The target is tRNA (N6-threonylcarbamoyladenosine(37)-N6)-methyltransferase TrmO, from the Terrabacteria group.

Target sequence: MDILMKPIGYIQSPFKEKKHIPKQATISEGISASIQLLNEYEVGIEDIHEGSYGIILFYFHESEGYSLKTISHKTGKMRGIFSTRSPNRPNGIGFSIVKFTKIHGTTIEFQGVDMIDGTPVLDIKPYDEELNPKI

Starting nanobody, numbered sequentially along the chain: QVQLQESGGGLVQAGGSLRLSCAASGTADRVEESGWYRQAPGKQREWVAGIASDGRTSYADFVKGRFTISRDNAKNTVFLQMNSLKPEDTAVYYCNRLVWLDGPFVRPWGKGTQVTVSS

Predicted complex (target, then binder):
Amino acid sequence: MDILMKPIGYIQSPFKEKKHIPKQATISEGISASIQLLNEYEVGIEDIHEGSYGIILFYFHESEGYSLKTISHKTGKMRGIFSTRSPNRPNGIGFSIVKFTKIHGTTIEFQGVDMIDGTPVLDIKPYDEELNPKI
Amino acid sequence: QVQLQESGGGLVQAGGSLRLSCAASGTADRVEESGWYRQAPGKQREWVAGIASDGRTSYADFVKGRFTISRDNAKNTVFLQMNSLKPEDTAVYYCNRLVWLDGPFVRPWGKGTQVTVSS
């Protein structure tokens, strides 16, 4: 079965290429971006409030191919791809936790960007600490 | 750098039809979405219809089945066919786009065209 996903919007980011993204992009600093949402989805974001955290699911549209093993940035060891967050993965789905800072019309501004400019957005979910396992 | 101009508005009796056009000028790398909004006096602007880059169309519930959005990429023009018009459809109709300009996404708007539906 083939699965067809369509963008709900696009990232507007100061990073034009992957090499320009800081290796440790964090919410605490300070680099802003936005989601440019397609008009038809505007009502779907009406309950997102400024200062809340969310999950952006996106597509690594400029990554080509994949490997089932790669070197982990965290450990420097060869790891299976599903034990990493490498973009060179099957289906190319990316995941980032961000802080929404301003919402106006079809524009959602946020901090914590680790995506290149023009990145397709697939979905937006709330960050809900109650759903996380306790470790 | 992308400019939009609507045309085709006017006065029509209830039950009638109009076809709006939105012609674009200027250069864009990609057009991700084109759409129509409307605004009646004293009301907020509301989305009417959209067409995505892949040709997928979508409609607000209050116009579903009566309006059809289409495009002609060769003429860089988007259309709104409005059938079975009602007095409640009286508004200024605006087109917009979501456009990639080799850098920022921008969302240009047309200046609007008046549609008046008499009862």
């Amino acid at each position: 079965m083939d699965i067809l996903m369509k963008p709900i919007g696009y990232i507007q980011s100061p990073f034009k290429e992957k090499k320009h993204i800081p290796k440790q992009a964090t919410i605490s600093e300070g680099i802003s971006a936005s989601i440019q949402l397609l008009n038809e989805y505007e009502v779907g974001i009406e309950d997102i409030h400024e200062g809340s955290y969310g999950i952006i699911l996106f597509y690594f549209h400029e990554s080509e191919g994949y490997s089932l093993k790669t070197i982990s940035h965290k450990t420097g060891k060869m790891r299976g791809i599903f034990s990493t967050r490498s973009p060179n993965r099957p289906n190319g789905i990316g995941f980032s936790i961000v802080k929404f800072t301003k919402i106006h019309g079809t524009t959602i501004e946020f901090q914590g960007v680790d995506m290149i400019d023009g990145t397709p957005v697939l979905d937006i979910k709330p960050y809900d600490e109650e759903l996380n396992p306790k470790i | 750098q992308v400019q939009l101009q609507e045309s085709g508005g006017g006065l029509v009796q209830a039950g009638g039809s109009l076809r709006l056009s939105c012609a674009a000028s200027g250069t864009a790398d990609r057009v991700e979405e084109s759409g129509w909004y409307r605004q009646a006096p004293g009301k907020q602007r509301e989305w009417v219809a959209g067409i995505a880059s892949d040709g997928r169309t979508s409609y607000a519930d209050f116009v579903k089945g009566r309006f059809t959005i289409s495009r002609d990429n060769a003429k860089n023009t988007v259309f709104l066919q409005m059938n079975s018009l009602k007095p409640e459809d009286t508004a200024v109709y605006y087109c917009n786009r979501l456009v990639w300009l080799d850098g920022p996404f921008v969302r240009p708007w047309g200046k609007g065209t008046q549609v008046t539906v008499s009862s």

Every structure and binding outcome here is a prediction, and nothing has been measured.

Variant 1 combines G50N, G103P and F105Y, and predicted binding is improved. In CDR2, Gly50 makes no lasting contact, whereas Asn50 rests against target Asn39 and hydrogen bonds to it. Binder Glu33 also gains a bond to that asparagine. In CDR3, Pro103 settles against target Lys16, and Tyr105 covers target Tyr10 and Gly118 as phenylalanine did. The edits cannot be credited separately here, and all three enter the template, the best design so far.

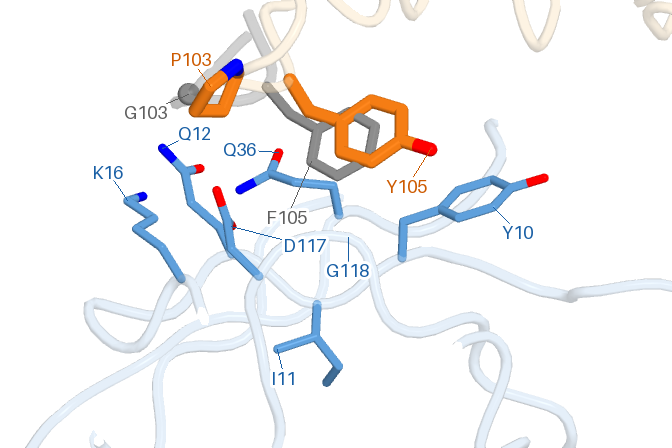
F105Y and G103P near target Tyr10, Lys16 and Gly118, with old side chains gray, new ones orange and target residues blue. Here and below, any dashes link polar atoms that lie close in one sampled model; some don't hold up in repeat predictions, and the text doesn't count them.

Variant 2 makes the single edit E33M, and the modelled interface deteriorates. Methionine at this CDR1 position still lies against target Leu38 and Asn39, but loses glutamate's hydrogen bonds to Asn39, including the one to its backbone. Nearby, target Glu40 trades its salt bridge with binder Arg56 for a hydrogen bond with binder Asn50. Filling the space at position 33 appears to be insufficient without a good hydrogen bond acceptor.

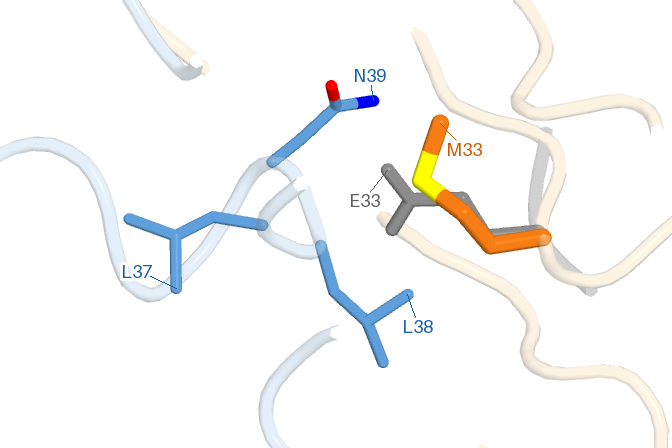
E33M beside target Leu37, Leu38 and Asn39.

Variant 3, with D54E, N96K and R107Q, is far less likely to bind, by the model. In the template, Asp54 pairs with target Lys6, Asn96 bonds to target Asn39, and Arg107 bonds to target Asn39, Thr106 and the Leu37 backbone. The variant cannot be placed reliably on the target, so its own contacts are unknown.

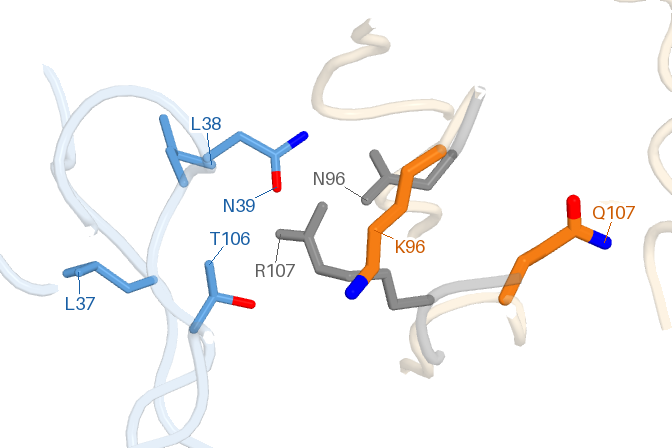
R107Q and N96K laid onto the template's pose, near target Leu37, Asn39 and Thr106.

Variant 4 carries E32L, E33R, W100V and Y105L, and predicted binding is sharply reduced. The edits remove the acid that bonds to target Tyr10, reverse the charge beside target Asn39, and take away the aromatic rings covering target Tyr10, Asp117 and Gly118. No dependable complex emerges to show which loss matters most.

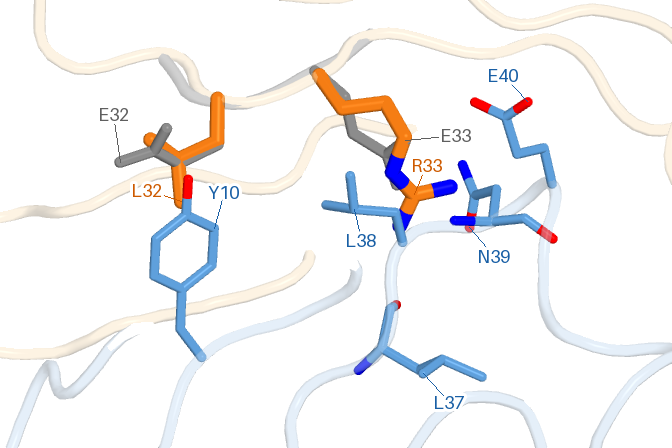
E33R and E32L on the template's pose, with target Tyr10, Leu38 and Asn39.

Variant 5, N50G alone, is expected to be a weaker binder. Returning to glycine removes both the hydrogen bond and the close fit against target Asn39. This isolates one edit from variant 1 and indicates that Asn50 contributes in its own right, plausibly because two amides can serve each other as donor and acceptor.

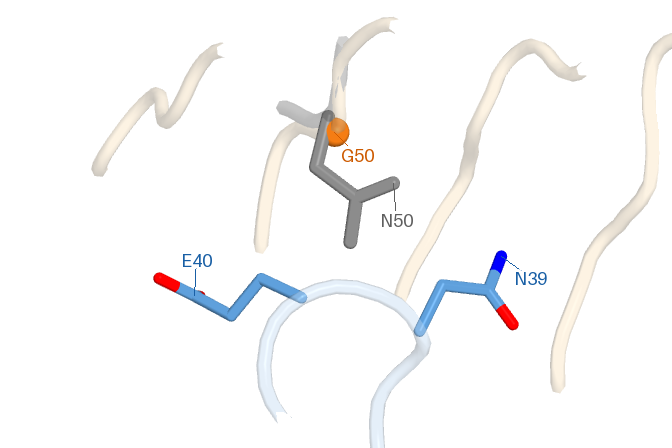
N50G next to target Asn39 and Glu40.

Variant 6 introduces R56D, S58H and R107V, and the modelled interface deteriorates severely. Template residues Arg56 and Ser58 in CDR2 hold target Glu40 by a salt bridge and a hydrogen bond. Aspartate would face that glutamate with a like charge, while valine cannot supply the side-chain bonds of binder Arg107. These remain inferences, since the variant's placement is uncertain.

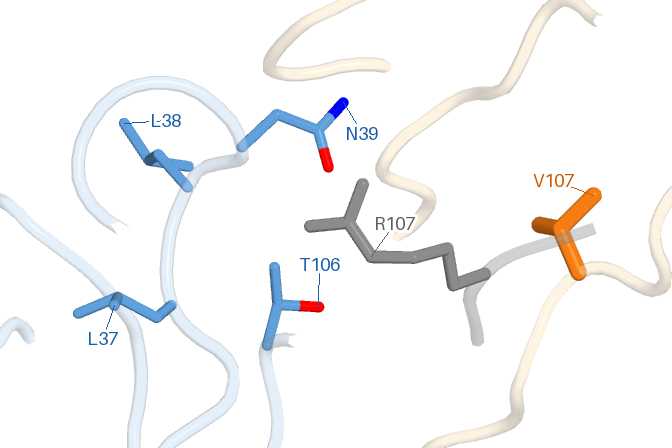
R107V superimposed on the template's pose, by target Leu37, Asn39 and Thr106.

In variant 7, E33D, N96H, W100S and R107K leave predicted binding greatly reduced. Binder positions 33, 96 and 107 all bond to target Asn39 in the template, and Trp100 leans on target Asp117 and Gly118. Keeping the charges at 33 and 107 does not preserve a credible complex when these four positions change together.

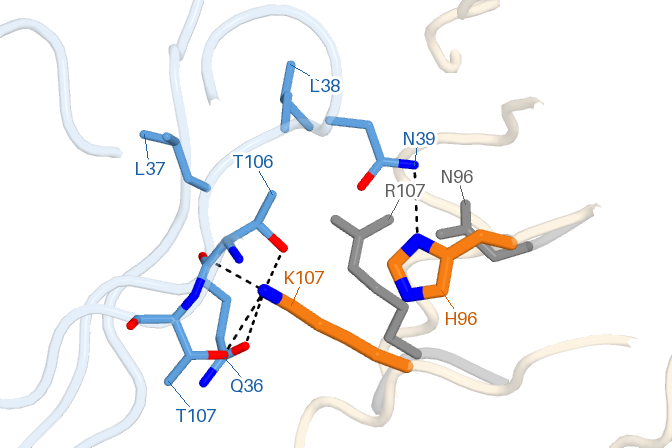
R107K and N96H among target Gln36, Leu37, Asn39 and Thr106.

Variant 8 has only D54E, and predicted binding is essentially unchanged. The longer acid forms the same salt bridge with target Lys6, whose flexible side chain can presumably meet either length. That points to N96K, R107Q or both as the likelier trouble in variant 3. The template keeps Asp54.

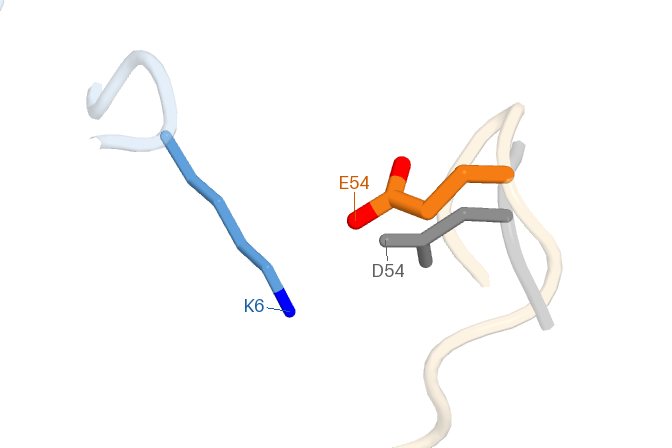
D54E opposite target Lys6.

Variant 9 brings together E33Q, L98F, W100H and R107Y, and is expected to be a much weaker binder. Rings replace binder Leu98, which sits against target Gln36, and binder Arg107, which reaches the target's Leu37 backbone. Crowding and lost hydrogen bonds are both plausible, but there is no trustworthy structure to distinguish them.

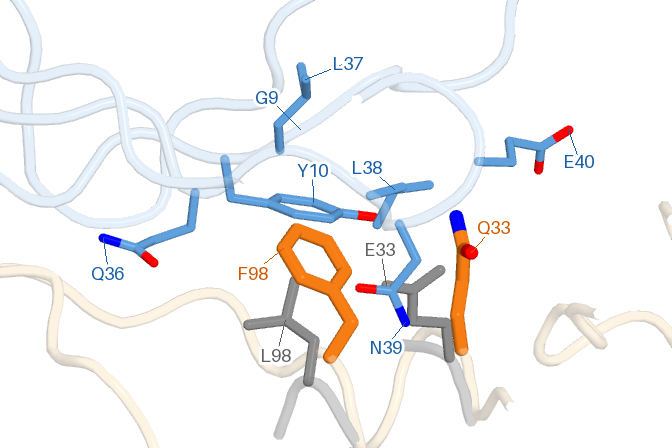
E33Q and L98F laid onto the template's pose, near target Tyr10, Gln36 and Asn39.

With E33G, N50Q and L98I, variant 10 sees its modelled interface deteriorate badly. Glycine deletes one side chain that bonds to target Asn39, glutamine lengthens another, and isoleucine moves a branch point beside target Gln36. The binding geometry is unresolved, though a disturbed fit around Asn39 is a reasonable suspicion.

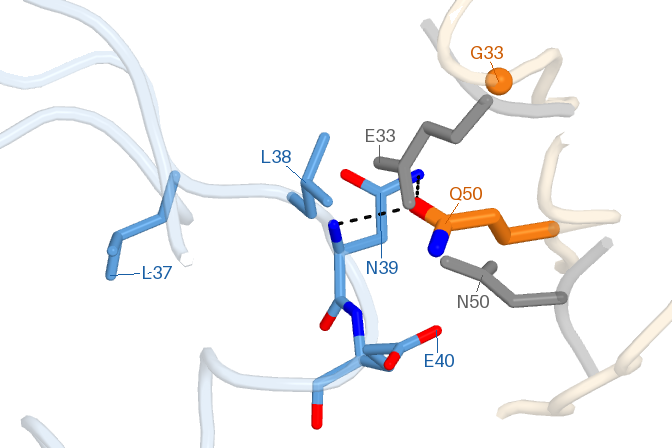
N50Q and E33G with target Leu38, Asn39 and Glu40.

Variant 11 contains E33N, N50G, D54N and P103G, and the model finds it much less likely to bind. N50G is already unfavorable alone. The other edits neutralize the acids facing target Asn39 and Lys6 and remove the proline against target Lys16. Their separate costs are unknown, and the variant has no convincing placement.

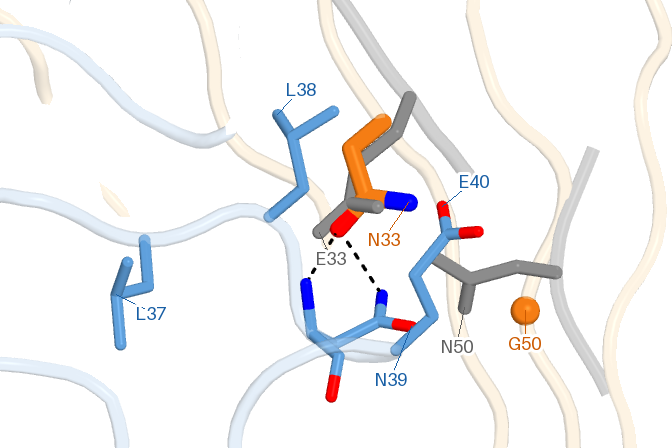
E33N and N50G alongside target Leu38, Asn39 and Glu40.

Variant 12 has only E33D, and the modelled interface improves. Aspartate keeps the contact with target Leu38 and the hydrogen bond to the target's Asn39 backbone, while giving up glutamate's other contacts with Asn39. The contacts alone do not explain the gain, although a shorter side chain may lose less freedom in making the backbone bond. The result also suggests that variant 7 suffers from its other edits or their combination. Asp33 joins the template.

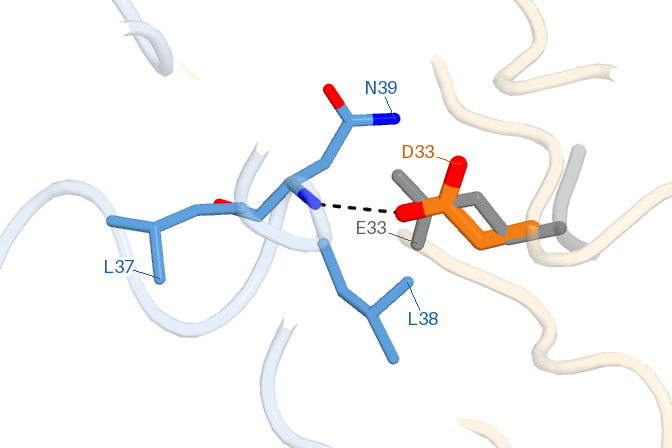
E33D beside target Leu37, Leu38 and Asn39.

Variant 13 makes G35L, R56K, N96T and P104I, and predicted binding is strongly reduced. Leucine adds bulk where binder Gly35 only grazes target Asn39, threonine alters a bonding partner of that same asparagine, and lysine replaces the arginine paired with target Glu40. Binder Pro104 is peripheral. With no reliable complex, the cause stays open.

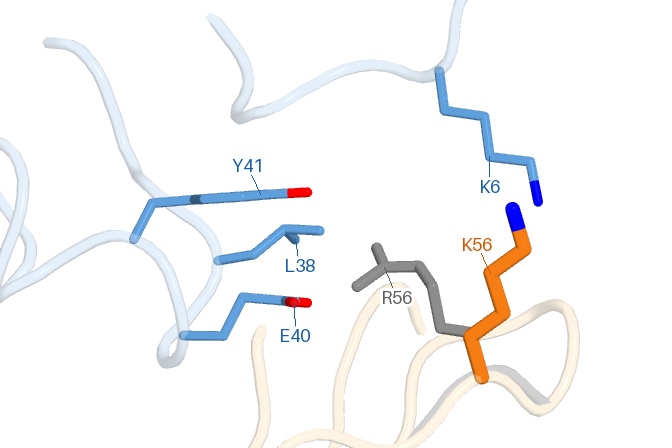
R56K on the template's pose, near target Lys6, Glu40 and Tyr41.

Variant 14, carrying E32Y, W100R, P104K and Y105F, is expected to be a stronger binder. Where Trp100 lay against target Gly118, Arg100 forms a salt bridge with target Asp117. Phe105 retains the contacts with target Tyr10 and Gly118 and adds Gln12 and Gln36, and the backbones of binder Pro103 and Phe105 now bond to target Gln12. Tyr32 stays against target Tyr10 without glutamate's hydrogen bond, while Lys104 merely brushes target Gln12. Better seating of CDR3 may explain the gain, but no edit is isolated. All four pass into the template.

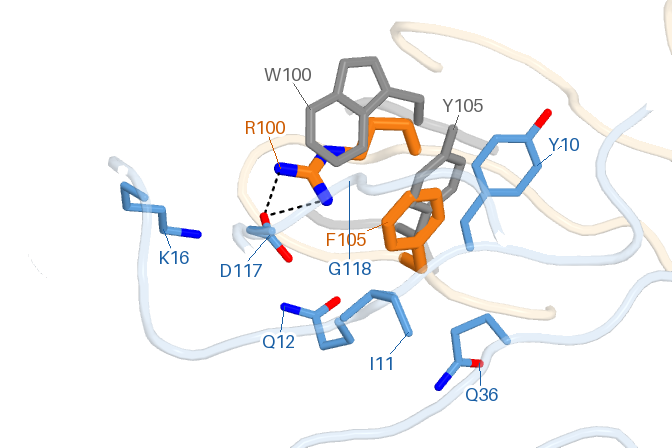
Y105F and W100R with target Tyr10, Gln12, Gln36, Asp117 and Gly118.

Variant 15 combines R30D, Y32F, R100Y and R107I, and the modelled interface deteriorates greatly. Binder position 30 has no stable contact either way, and Phe32 still meets target Tyr10. Tyr100 swaps the salt bridge to target Asp117 for a hydrogen bond, and Ile107 loses arginine's bonds to target Leu37, Asn39 and Thor106, hardly reaching the surface. These last two edits are the likeliest causes, and a new backbone bond from binder Pro103 to target Lys16 does not compensate.

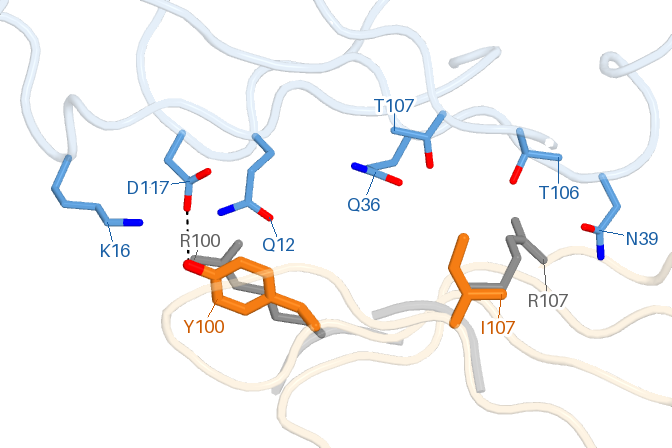
R107I and R100Y among target Gln36, Asn39, Thr106 and Asp117.

For variant 16, with D33T, D54H and R107Q, predicted binding is heavily reduced. The acids that engage the target's Asn39 backbone and Lys6 are both gone, and glutamine offers less reach and fewer donors than binder Arg107. Losing several polar anchors at once may be why no well-defined complex is predicted.

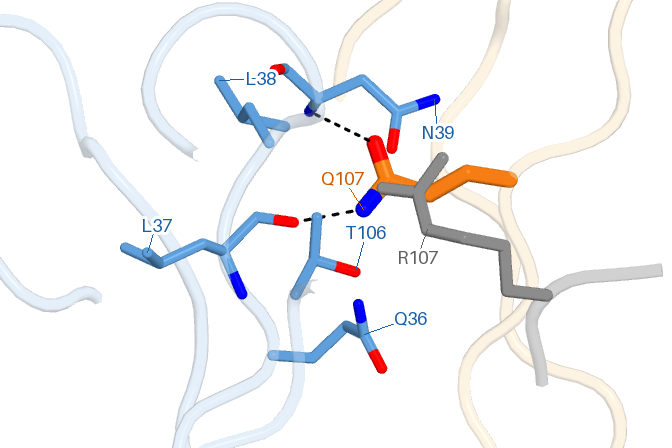
R107Q near target Leu37, Asn39 and Thr106.

Variant 17 introduces R30I, N50T, N96Q and R107Y, and by the model it is far less likely to bind. Binder Arg30 has no steady partner, but Asn50, Asn96 and Arg107 all bond to target Asn39. Their replacements can also form hydrogen bonds, so length and direction probably matter as well as polarity, though the new contacts cannot be established.

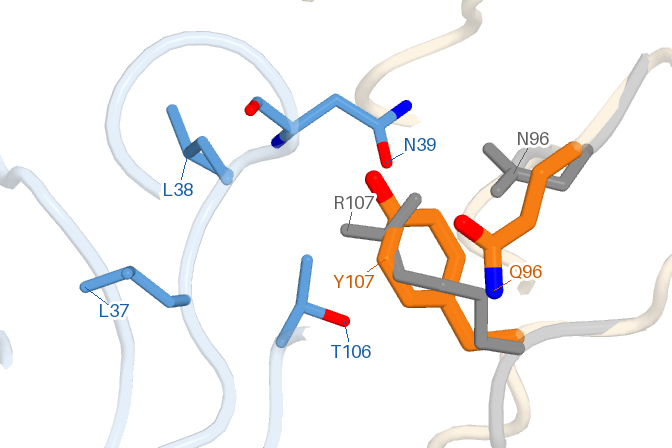
R107Y and N96Q laid onto the template's pose, by target Leu37, Asn39 and Thr106.

The best design overall is variant 14, which is expected to be a much stronger binder than the start and has a confidently predicted interface. It carries E32Y, E33D, G50N, W100R, G103P and P104K, with position 105 back at its original phenylalanine.

Final sequence: QVQLQESGGGLVQAGGSLRLSCAASGTADRVYDSGWYRQAPGKQREWVANIASDGRTSYADFVKGRFTISRDNAKNTVFLQMNSLKPEDTAVYYCNRLVRLDPKFVRPWGKGTQVTVSS

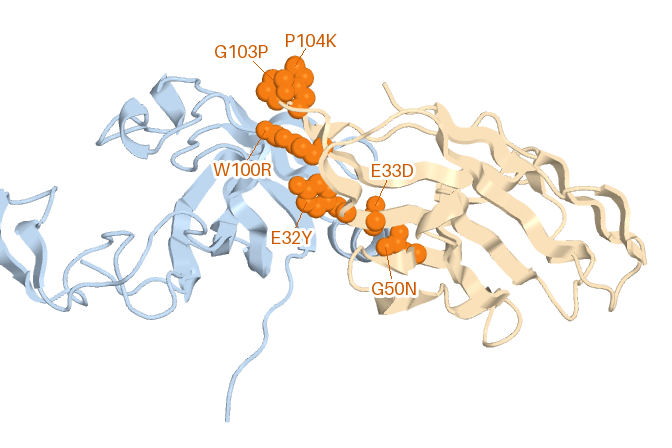
The final complex, with the target pale blue, the binder pale orange and side chains that differ from the start as orange spheres.

The predictions favor a binder that surrounds target Asn39 with well-placed polar groups. Single edits support asparagine over glycine at binder position 50, and aspartate over glutamate over methionine at 33. Binder Asn96, Arg107 and framework Tyr37 complete the hydrogen bonding, with framework Trp47 lying alongside. Every variant that replaces Asn96 or Arg107 fares far worse, although neither is ever edited alone.

Around this center, the favored design matches the target's charges, with either acid at 54 for target Lys6, Arg56 with Ser58 for target Glu40, and Arg100 for target Asp117. It also sets aromatic rings at 32 and 105 against target Tyr10, Leu98 against target Gln36, and the CDR3 backbone against target Gln12, features supported only by contacts and grouped edits. The predictions argue against stripping hydrogen bond partners from target Asn39, reshaping several of them at once, or giving up the long, donor-rich arginine at binder position 107.